The target was the pyrroloquinoline quinone biosynthesis peptide chaperone PqqD, from Pseudomonadota.

Target sequence: MKNTSVTLHSVPRLKPHMRLRLDKVRNVWSIQAPEKMFVLDAPSHAIASRCTGETTVERIVEELHSIFSGADRDTIAEDVISQLQDFVDKGVVEI

Starting minibinder: DNSVFDQLRNLLEEIKRAGSATEEQAKRLINLLFEAAAESAEAVVDIIVDVVGDKLDELEKLINEQAGNMGGAAHQELLSIVEKAKAQ

Predicted complex (target, then binder):
Amino acid sequence: MKNTSVTLHSVPRLKPHMRLRLDKVRNVWSIQAPEKMFVLDAPSHAIASRCTGETTVERIVEELHSIFSGADRDTIAEDVISQLQDFVDKGVVEI
Amino acid sequence: DNSVFDQLRNLLEEIKRAGSATEEQAKRLINLLFEAAAESAEAVVDIIVDVVGDKLDELEKLINEQAGNMGGAAHQELLSIVEKAKAQ
Repeated sequence: MKNTSVTLHSVPRLKPHMRLRLDKVRNVWSIQAPEKMFVLDAPSHAIASRCTGETTVERIVEELHSIFSGADRDTIAEDVISQLQDFVDKGVVEI
Repeated sequence: DNSVFDQLRNLLEEIKRAGSATEEQAKRLINLLFEAAAESAEAVVDIIVDVVGDKLDELEKLINEQAGNMGGAAHQELLSIVEKAKAQ
């Protein structure tokens, strides 16, 4: 059994059978799994959409900081790592 | 089918007409502010100045009351947007 912690060096990826879905009627994003879904608020969607397996957590933080320049970089990093850890714990993201 | 900026403007006008926000409206507003800011923080500032006007302190209070429902970075970003609106 692997007890995996998210770090700045991690390269997160949505697991293969997870899909990002937009409910256009409600304008709400979710991660769609075969038997359930996980509703996303806007910050969580911004992170989930970058879980491509091609981008380190550090790069994700840099991208988000360039968009949300009013937030402190270290605070963005804390929020990103915390949210990604939640996704990993729920089995929707792998690192 | 309105843009996120149209949705933001409409919700702010609805809250302004009512004189207060319900908890549901407050949560929806926070999400819309962040979503719109991801596209253009400058457009969000313009909308806030136009619709909220002299009640920016009340918007700031609403954002602070919702701090427990958002990450620290989201809270910082929204406060930065309000401060930019106040500087207008």

All structures and binding effects were computed, not measured.

The first variant changed Ala73 to Phe in the binder's fifth helix, and predicted affinity was higher. Alanine had rested against the target's Thr75 and Ile76, with a backbone hydrogen bond to Asp79. Phenylalanine kept these and extended its packing to Pro43, Phe68, Ala71 and Asp79, probably filling a largely hydrophobic hollow that a methyl group could not. The binder's Gln76 also gained packing and a hydrogen bond with target Asp72. This variant became the incumbent.

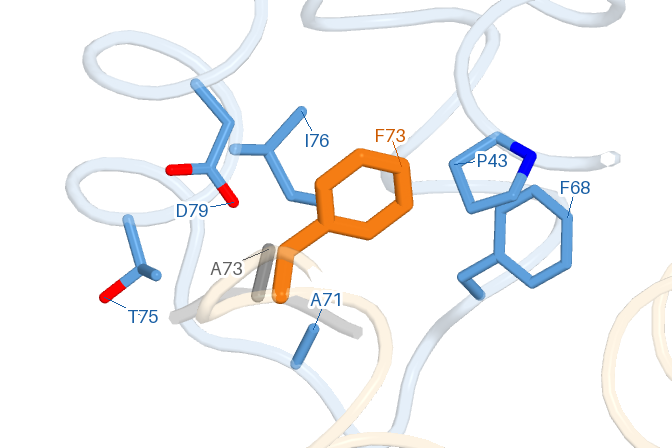
Ala73 to Phe, with the old side chain in gray, the new in orange, and target residues including Phe68, Thr75 and Ile76 in blue. In every panel, a dashed line is a polar contact in that particular model; the discussion ignores those that don't recur across predictions.

Changing Gln76 to Leu in the same helix was expected to hurt binding. Glutamine had hydrogen-bonded to the target's Thr75 and to both the backbone and side chain of Asp72. Leucine still touched Ala71 and Thr75, but its hydrocarbon side chain could not make those bonds, which likely explained the loss.

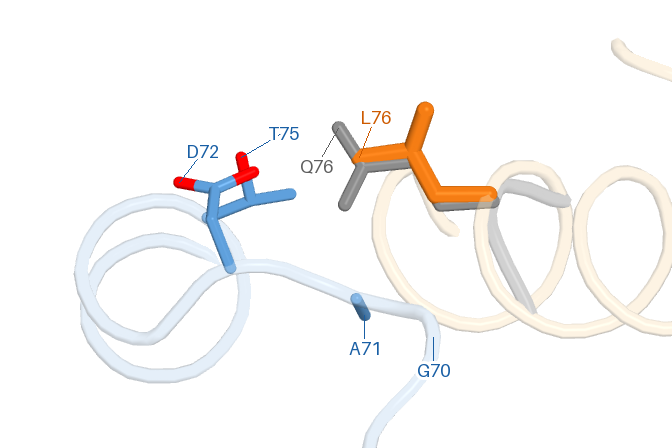
Gln76 to Leu beside the target's Ala71, Asp72 and Thr75.

Ala37 to Gly, in the binder's second helix, left predicted affinity about the same. Alanine had only grazed the target's Phe68, and glycine made no lasting contact, so the methyl group seemed to contribute little. The incumbent stayed.

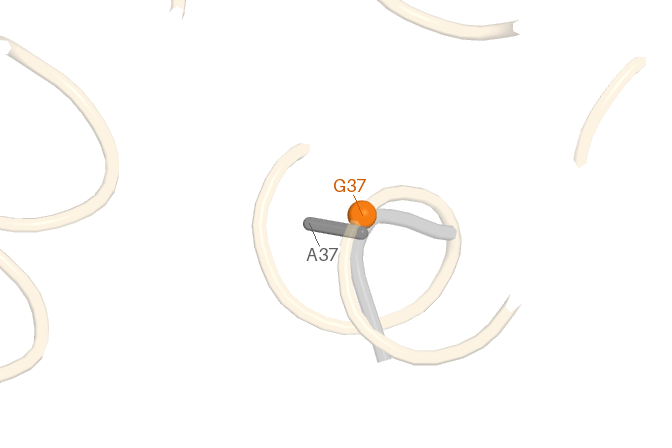
Ala37 to Gly, with no target residue near enough to be drawn.

With Gln7 to Leu in the first helix and Gly72 to Met in the fifth, predicted affinity was far lower. Gln7 had brushed the target's Asn27, and the backbone of Gly72 had hydrogen-bonded to target Asp79. The variant could not be placed reliably on the target, leaving its contacts unknown. Methionine may have crowded a close backbone approach, though the pair did not isolate that effect.

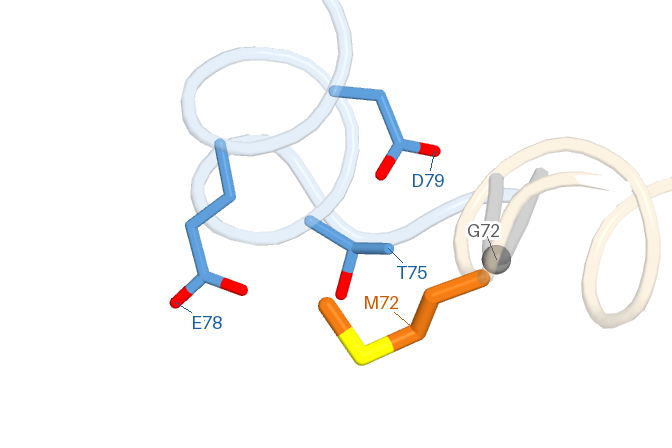
Gly72 to Met, laid onto the earlier pose near the target's Thr75, Glu78 and Asp79.

Asn31 to Phe in the second helix, together with Phe73 to Leu, was expected to hurt badly. The new ring at 31 lay against the target's Asn27, Trp29 and Ala42 but gave up asparagine's hydrogen bond to the Ala42 backbone. Leucine at 73 no longer reached target Pro43, Ala71 or Thr75, and the binder's Gln76 lost its packing against Asp72. Either change could have been responsible.

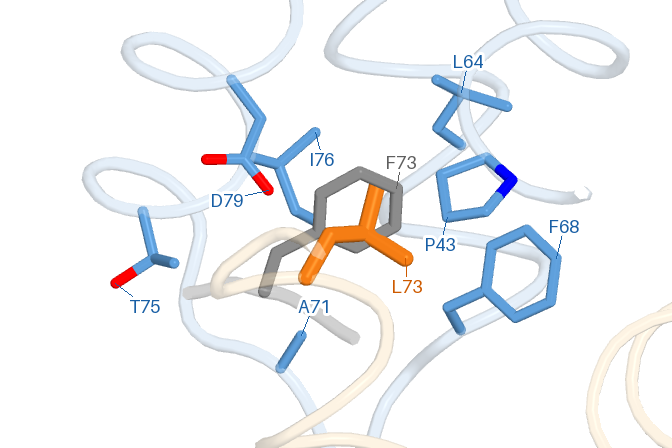
Phe73 to Leu among target residues including Pro43, Phe68 and Ile76.

Pairing Gln7 to Pro with Gln76 to Leu lowered predicted affinity sharply. Leucine again forfeited the hydrogen bonds to the target's Asp72 and Thr75, while proline lost the faint contact with Asn27. Since the pair fared worse than Leu76 alone, proline probably added a cost, perhaps by disturbing the binder's first helix.

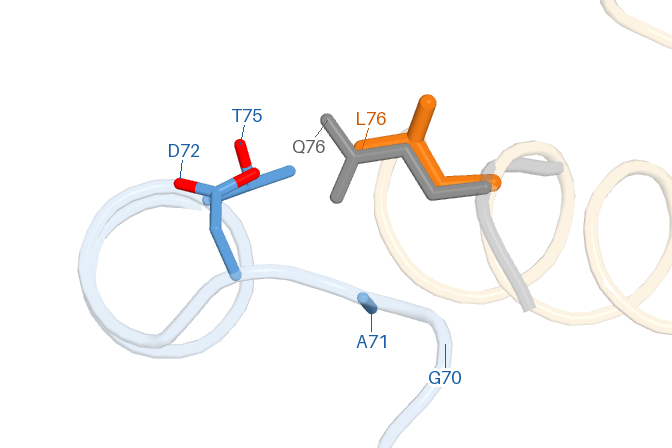
Gln76 to Leu near the target's Gly70, Ala71, Asp72 and Thr75.

A variant combining Phe34 to Val, in the second helix, with Gly72 to Ser had lower predicted affinity. Valine met the target's Ala42, Pro43 and Phe68 as the ring had, and serine preserved the backbone hydrogen bond to Asp79. The contacts therefore did not explain the drop, although the smaller valine may have covered that nonpolar patch less fully.

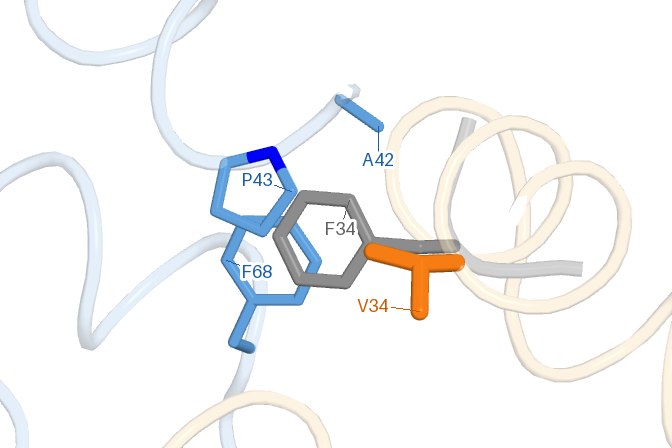
Phe34 to Val against the target's Ala42, Pro43 and Phe68.

When Ala38 was changed to Leu in the second helix, predicted affinity fell steeply. Alanine had sat against the target's Phe68, and leucine reached Ile67 as well. The added contact brought no benefit, suggesting that the space was too tight for a bulky side chain.

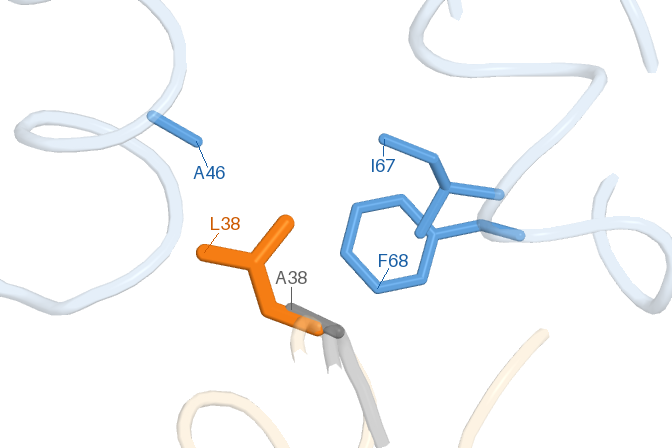
Ala38 to Leu beside the target's Ala46, Ile67 and Phe68.

Ala38 to Ser, combined with Glu77 to Asp in the fifth helix, was expected to hurt. Both positions still touched the target's Phe68, and aspartate retained glutamate's hydrogen bond to the backbone of target Gly70. With the same partners, the cause was unclear: a polar hydroxyl beside an aromatic ring and a shorter acidic side chain were both plausible costs.

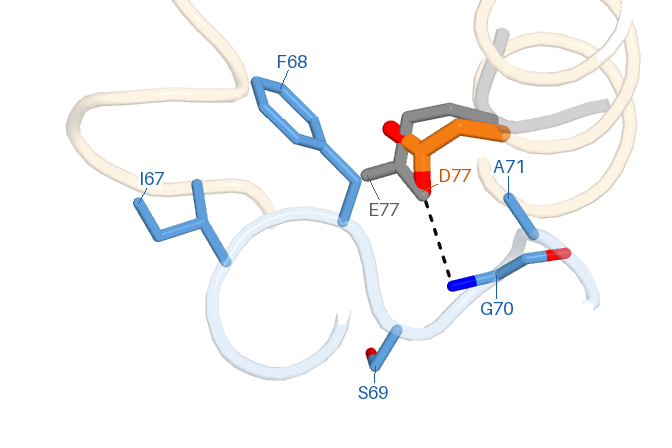
Glu77 to Asp alongside the target's Phe68, Ser69 and Gly70.

Gln7 to Leu with Glu35 to Met, in the second helix, made little difference to predicted affinity. Leucine skimmed the target's Asn27 as glutamine had. Methionine settled against Asn27, whereas glutamate had only brushed it and Ala42. Nonpolar contact with this polar residue apparently offered little, and neither change was kept.

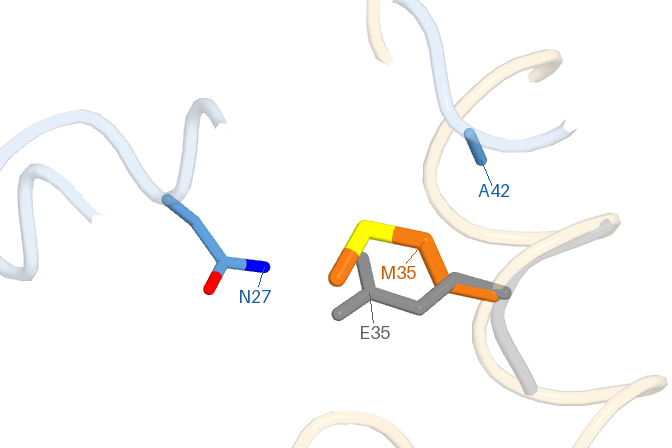
Glu35 to Met near the target's Asn27 and Ala42.

For Phe34 to Trp plus Phe73 to Leu, predicted affinity was much lower. Tryptophan found no partners beyond the target's Ala42, Pro43 and Phe68. Leucine again lost Pro43, Ala71 and Thr75, and the binder's Gln76 again stopped packing against target Asp72. Both Leu73 variants fared poorly, hinting that the ring mattered, but neither tested that change alone.

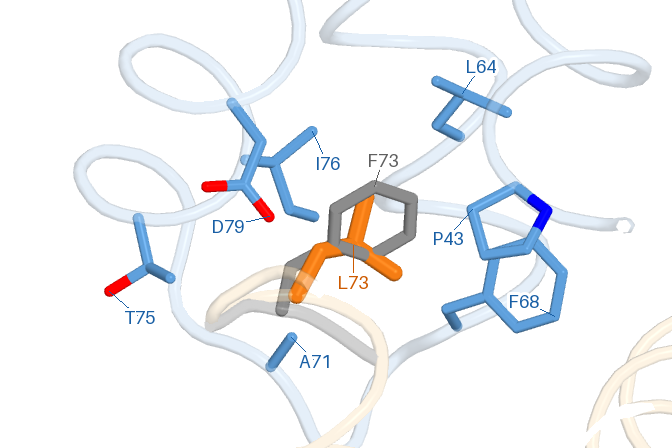
Phe73 to Leu with target residues including Pro43, Ala71 and Thr75.

Leu32 to Glu and Ala38 to Ile, both in the second helix, were together expected to hurt severely. Position 32 lost its glancing contact with the target's Asn27, while isoleucine stayed against Phe68. Crowding at 38 would fit the earlier leucine result, though the new charge at 32 could also have contributed.

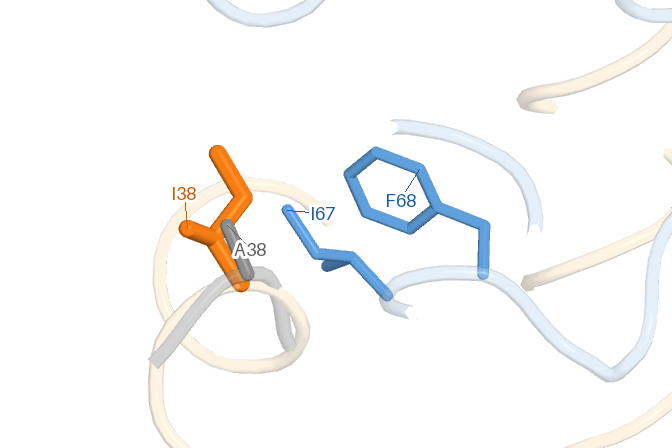
Ala38 to Ile beside the target's Ile67 and Phe68.

Reversing a charge with Glu77 to Lys gave far lower predicted affinity. Glutamate had lain against the target's Phe68 and hydrogen-bonded to the Gly70 backbone. No dependable bound structure emerged for the variant, so any reason was tentative, but a lysine side chain could not have replaced a carboxylate as a hydrogen bond acceptor.

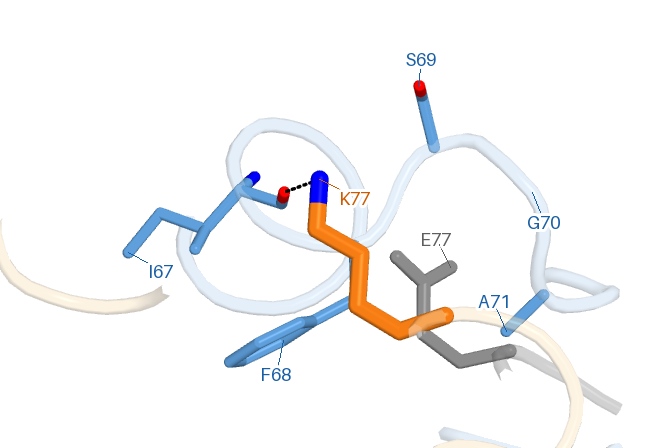
Glu77 to Lys near the target's Phe68, Ser69 and Gly70.

Predicted affinity was essentially unchanged by Gln7 to Tyr. Like glutamine, the aromatic ring made only slight contact with the target's Asn27, consistent with a position on the rim of the interface. The incumbent still carried only Phe73 as a change.

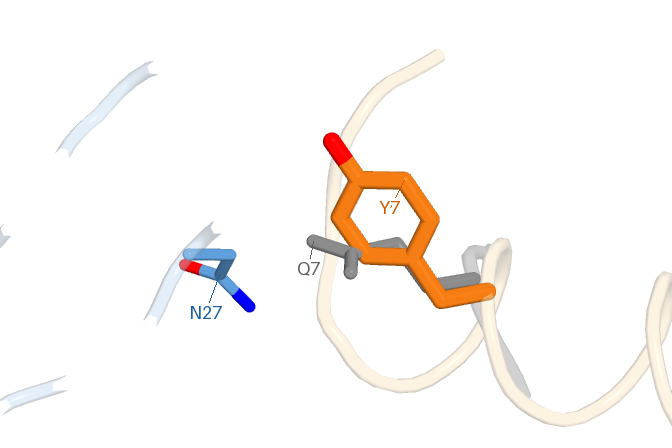
Gln7 to Tyr beside the target's Asn27.

Ala38 to Gly, paired with Ala74 to His in the fifth helix, was expected to help. Glycine only skimmed the target's Ile67 and Phe68, while histidine rested against Pro43, which alanine had scarcely reached. The binder's Phe73 exchanged its contact with target Pro43 for one with Leu64. Less bulk at 38 and more at 74 may have let the helices seat more snugly, but neither change could be credited alone. Both joined Phe73 in the new incumbent.

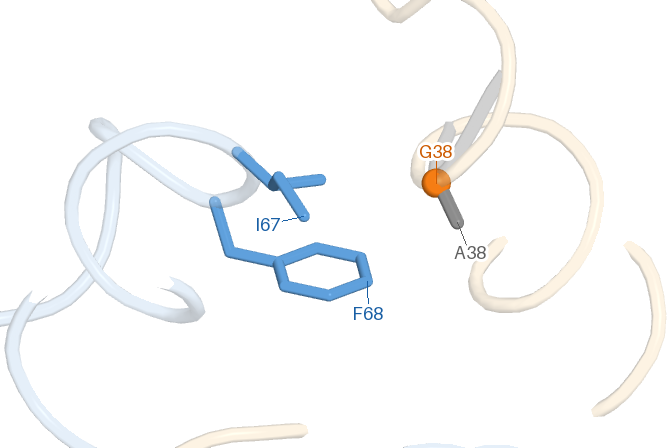
Ala38 to Gly next to the target's Ile67 and Phe68.

Gly72 to Arg brought predicted affinity far below that of the new incumbent. Glycine's backbone had bonded to the target's Asp79, and although arginine can pair with such acids, the variant had no trustworthy placement. Together with the methionine and serine variants, this suggested that there was little room for a side chain here.

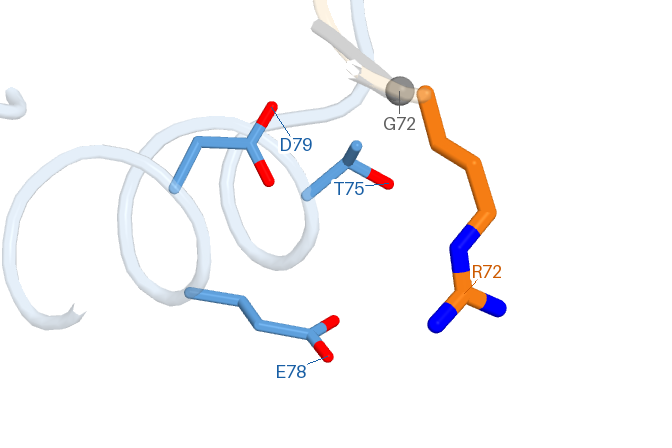
Gly72 to Arg, laid onto the earlier pose by the target's Thr75, Glu78 and Asp79.

Changing His74 to Tyr was expected to hurt greatly. Tyrosine still met the target's Pro43, but the binder's Gly72 lost its hydrogen bond to target Asp79, and its Phe73 parted from target Leu64. The longer ring probably nudged this stretch of helix out of position.

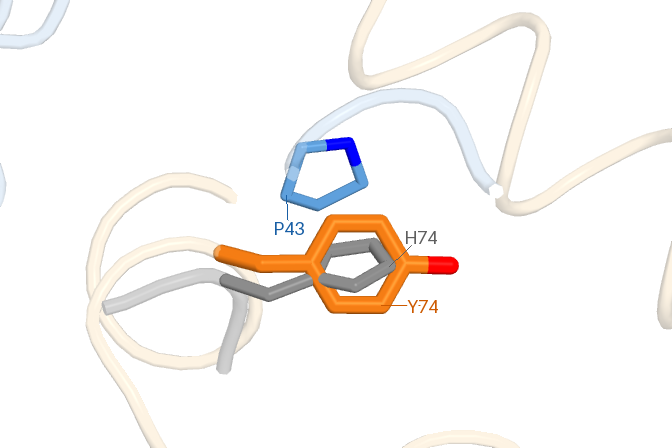
His74 to Tyr against the target's Pro43.

With Ser80 to Glu in the fifth helix, predicted affinity dropped a long way. Serine had nestled against Gly70 in a target loop, whereas glutamate hardly met it, and the binder's Phe73 lost contact with target Leu64. A long, charged side chain likely fitted poorly so close to the loop, and the change was dropped.

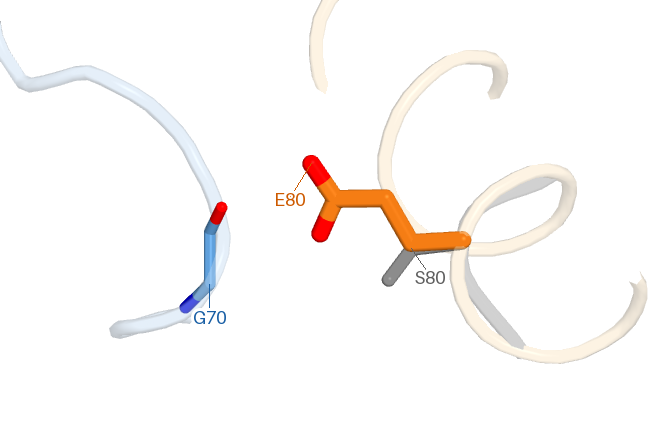
Ser80 to Glu near the target's Gly70, with the old binder laid onto the new pose.

The best design overall carried Ala38 to Gly, Ala73 to Phe and Ala74 to His. Its predicted affinity was far higher than that of the starting design, and its interface was modelled with confidence.

Final sequence: DNSVFDQLRNLLEEIKRAGSATEEQAKRLINLLFEAAGESAEAVVDIIVDVVGDKLDELEKLINEQAGNMGGFHHQELLSIVEKAKAQ

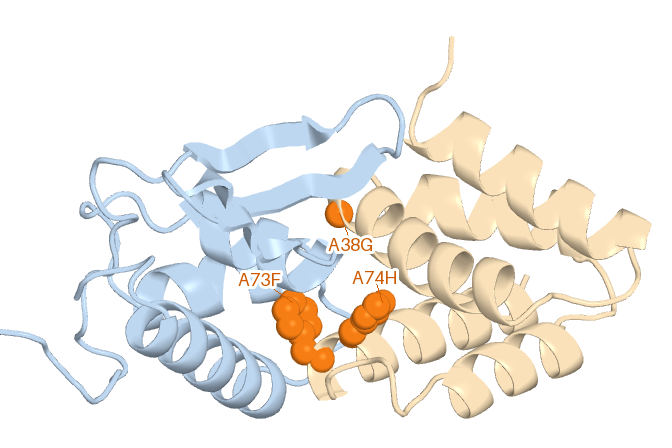
The final complex, with the target in pale blue, the binder in pale orange and side chains that differ from the start as orange spheres.

The predictions favored a binder that met PqqD with its second and fifth helices, placing aromatic rings on the nonpolar surface around target Phe68. Binder Phe73 reached Leu64 and Ile76, while binder Phe34 covered Ala42 and Pro43. Around these rings, the favored design kept polar side chains for hydrogen bonding: Asn31 to the target's Ala42, Gln76 to its Asp72 and Thr75, and Glu77 to its Gly70. Small residues were preferred at the apparently tight spots, with glycine at 72, serine at 80, and glycine at 38 in combination with histidine at 74.

The predictions argued against bulk at binder positions 38 and 72, tyrosine at 74, leucine at 76, lysine at 77 and glutamate at 80. Positions 7, 35 and 37 seemed more forgiving, apart from proline at 7, although Gln7 did hydrogen-bond to target Asn27 in the final model.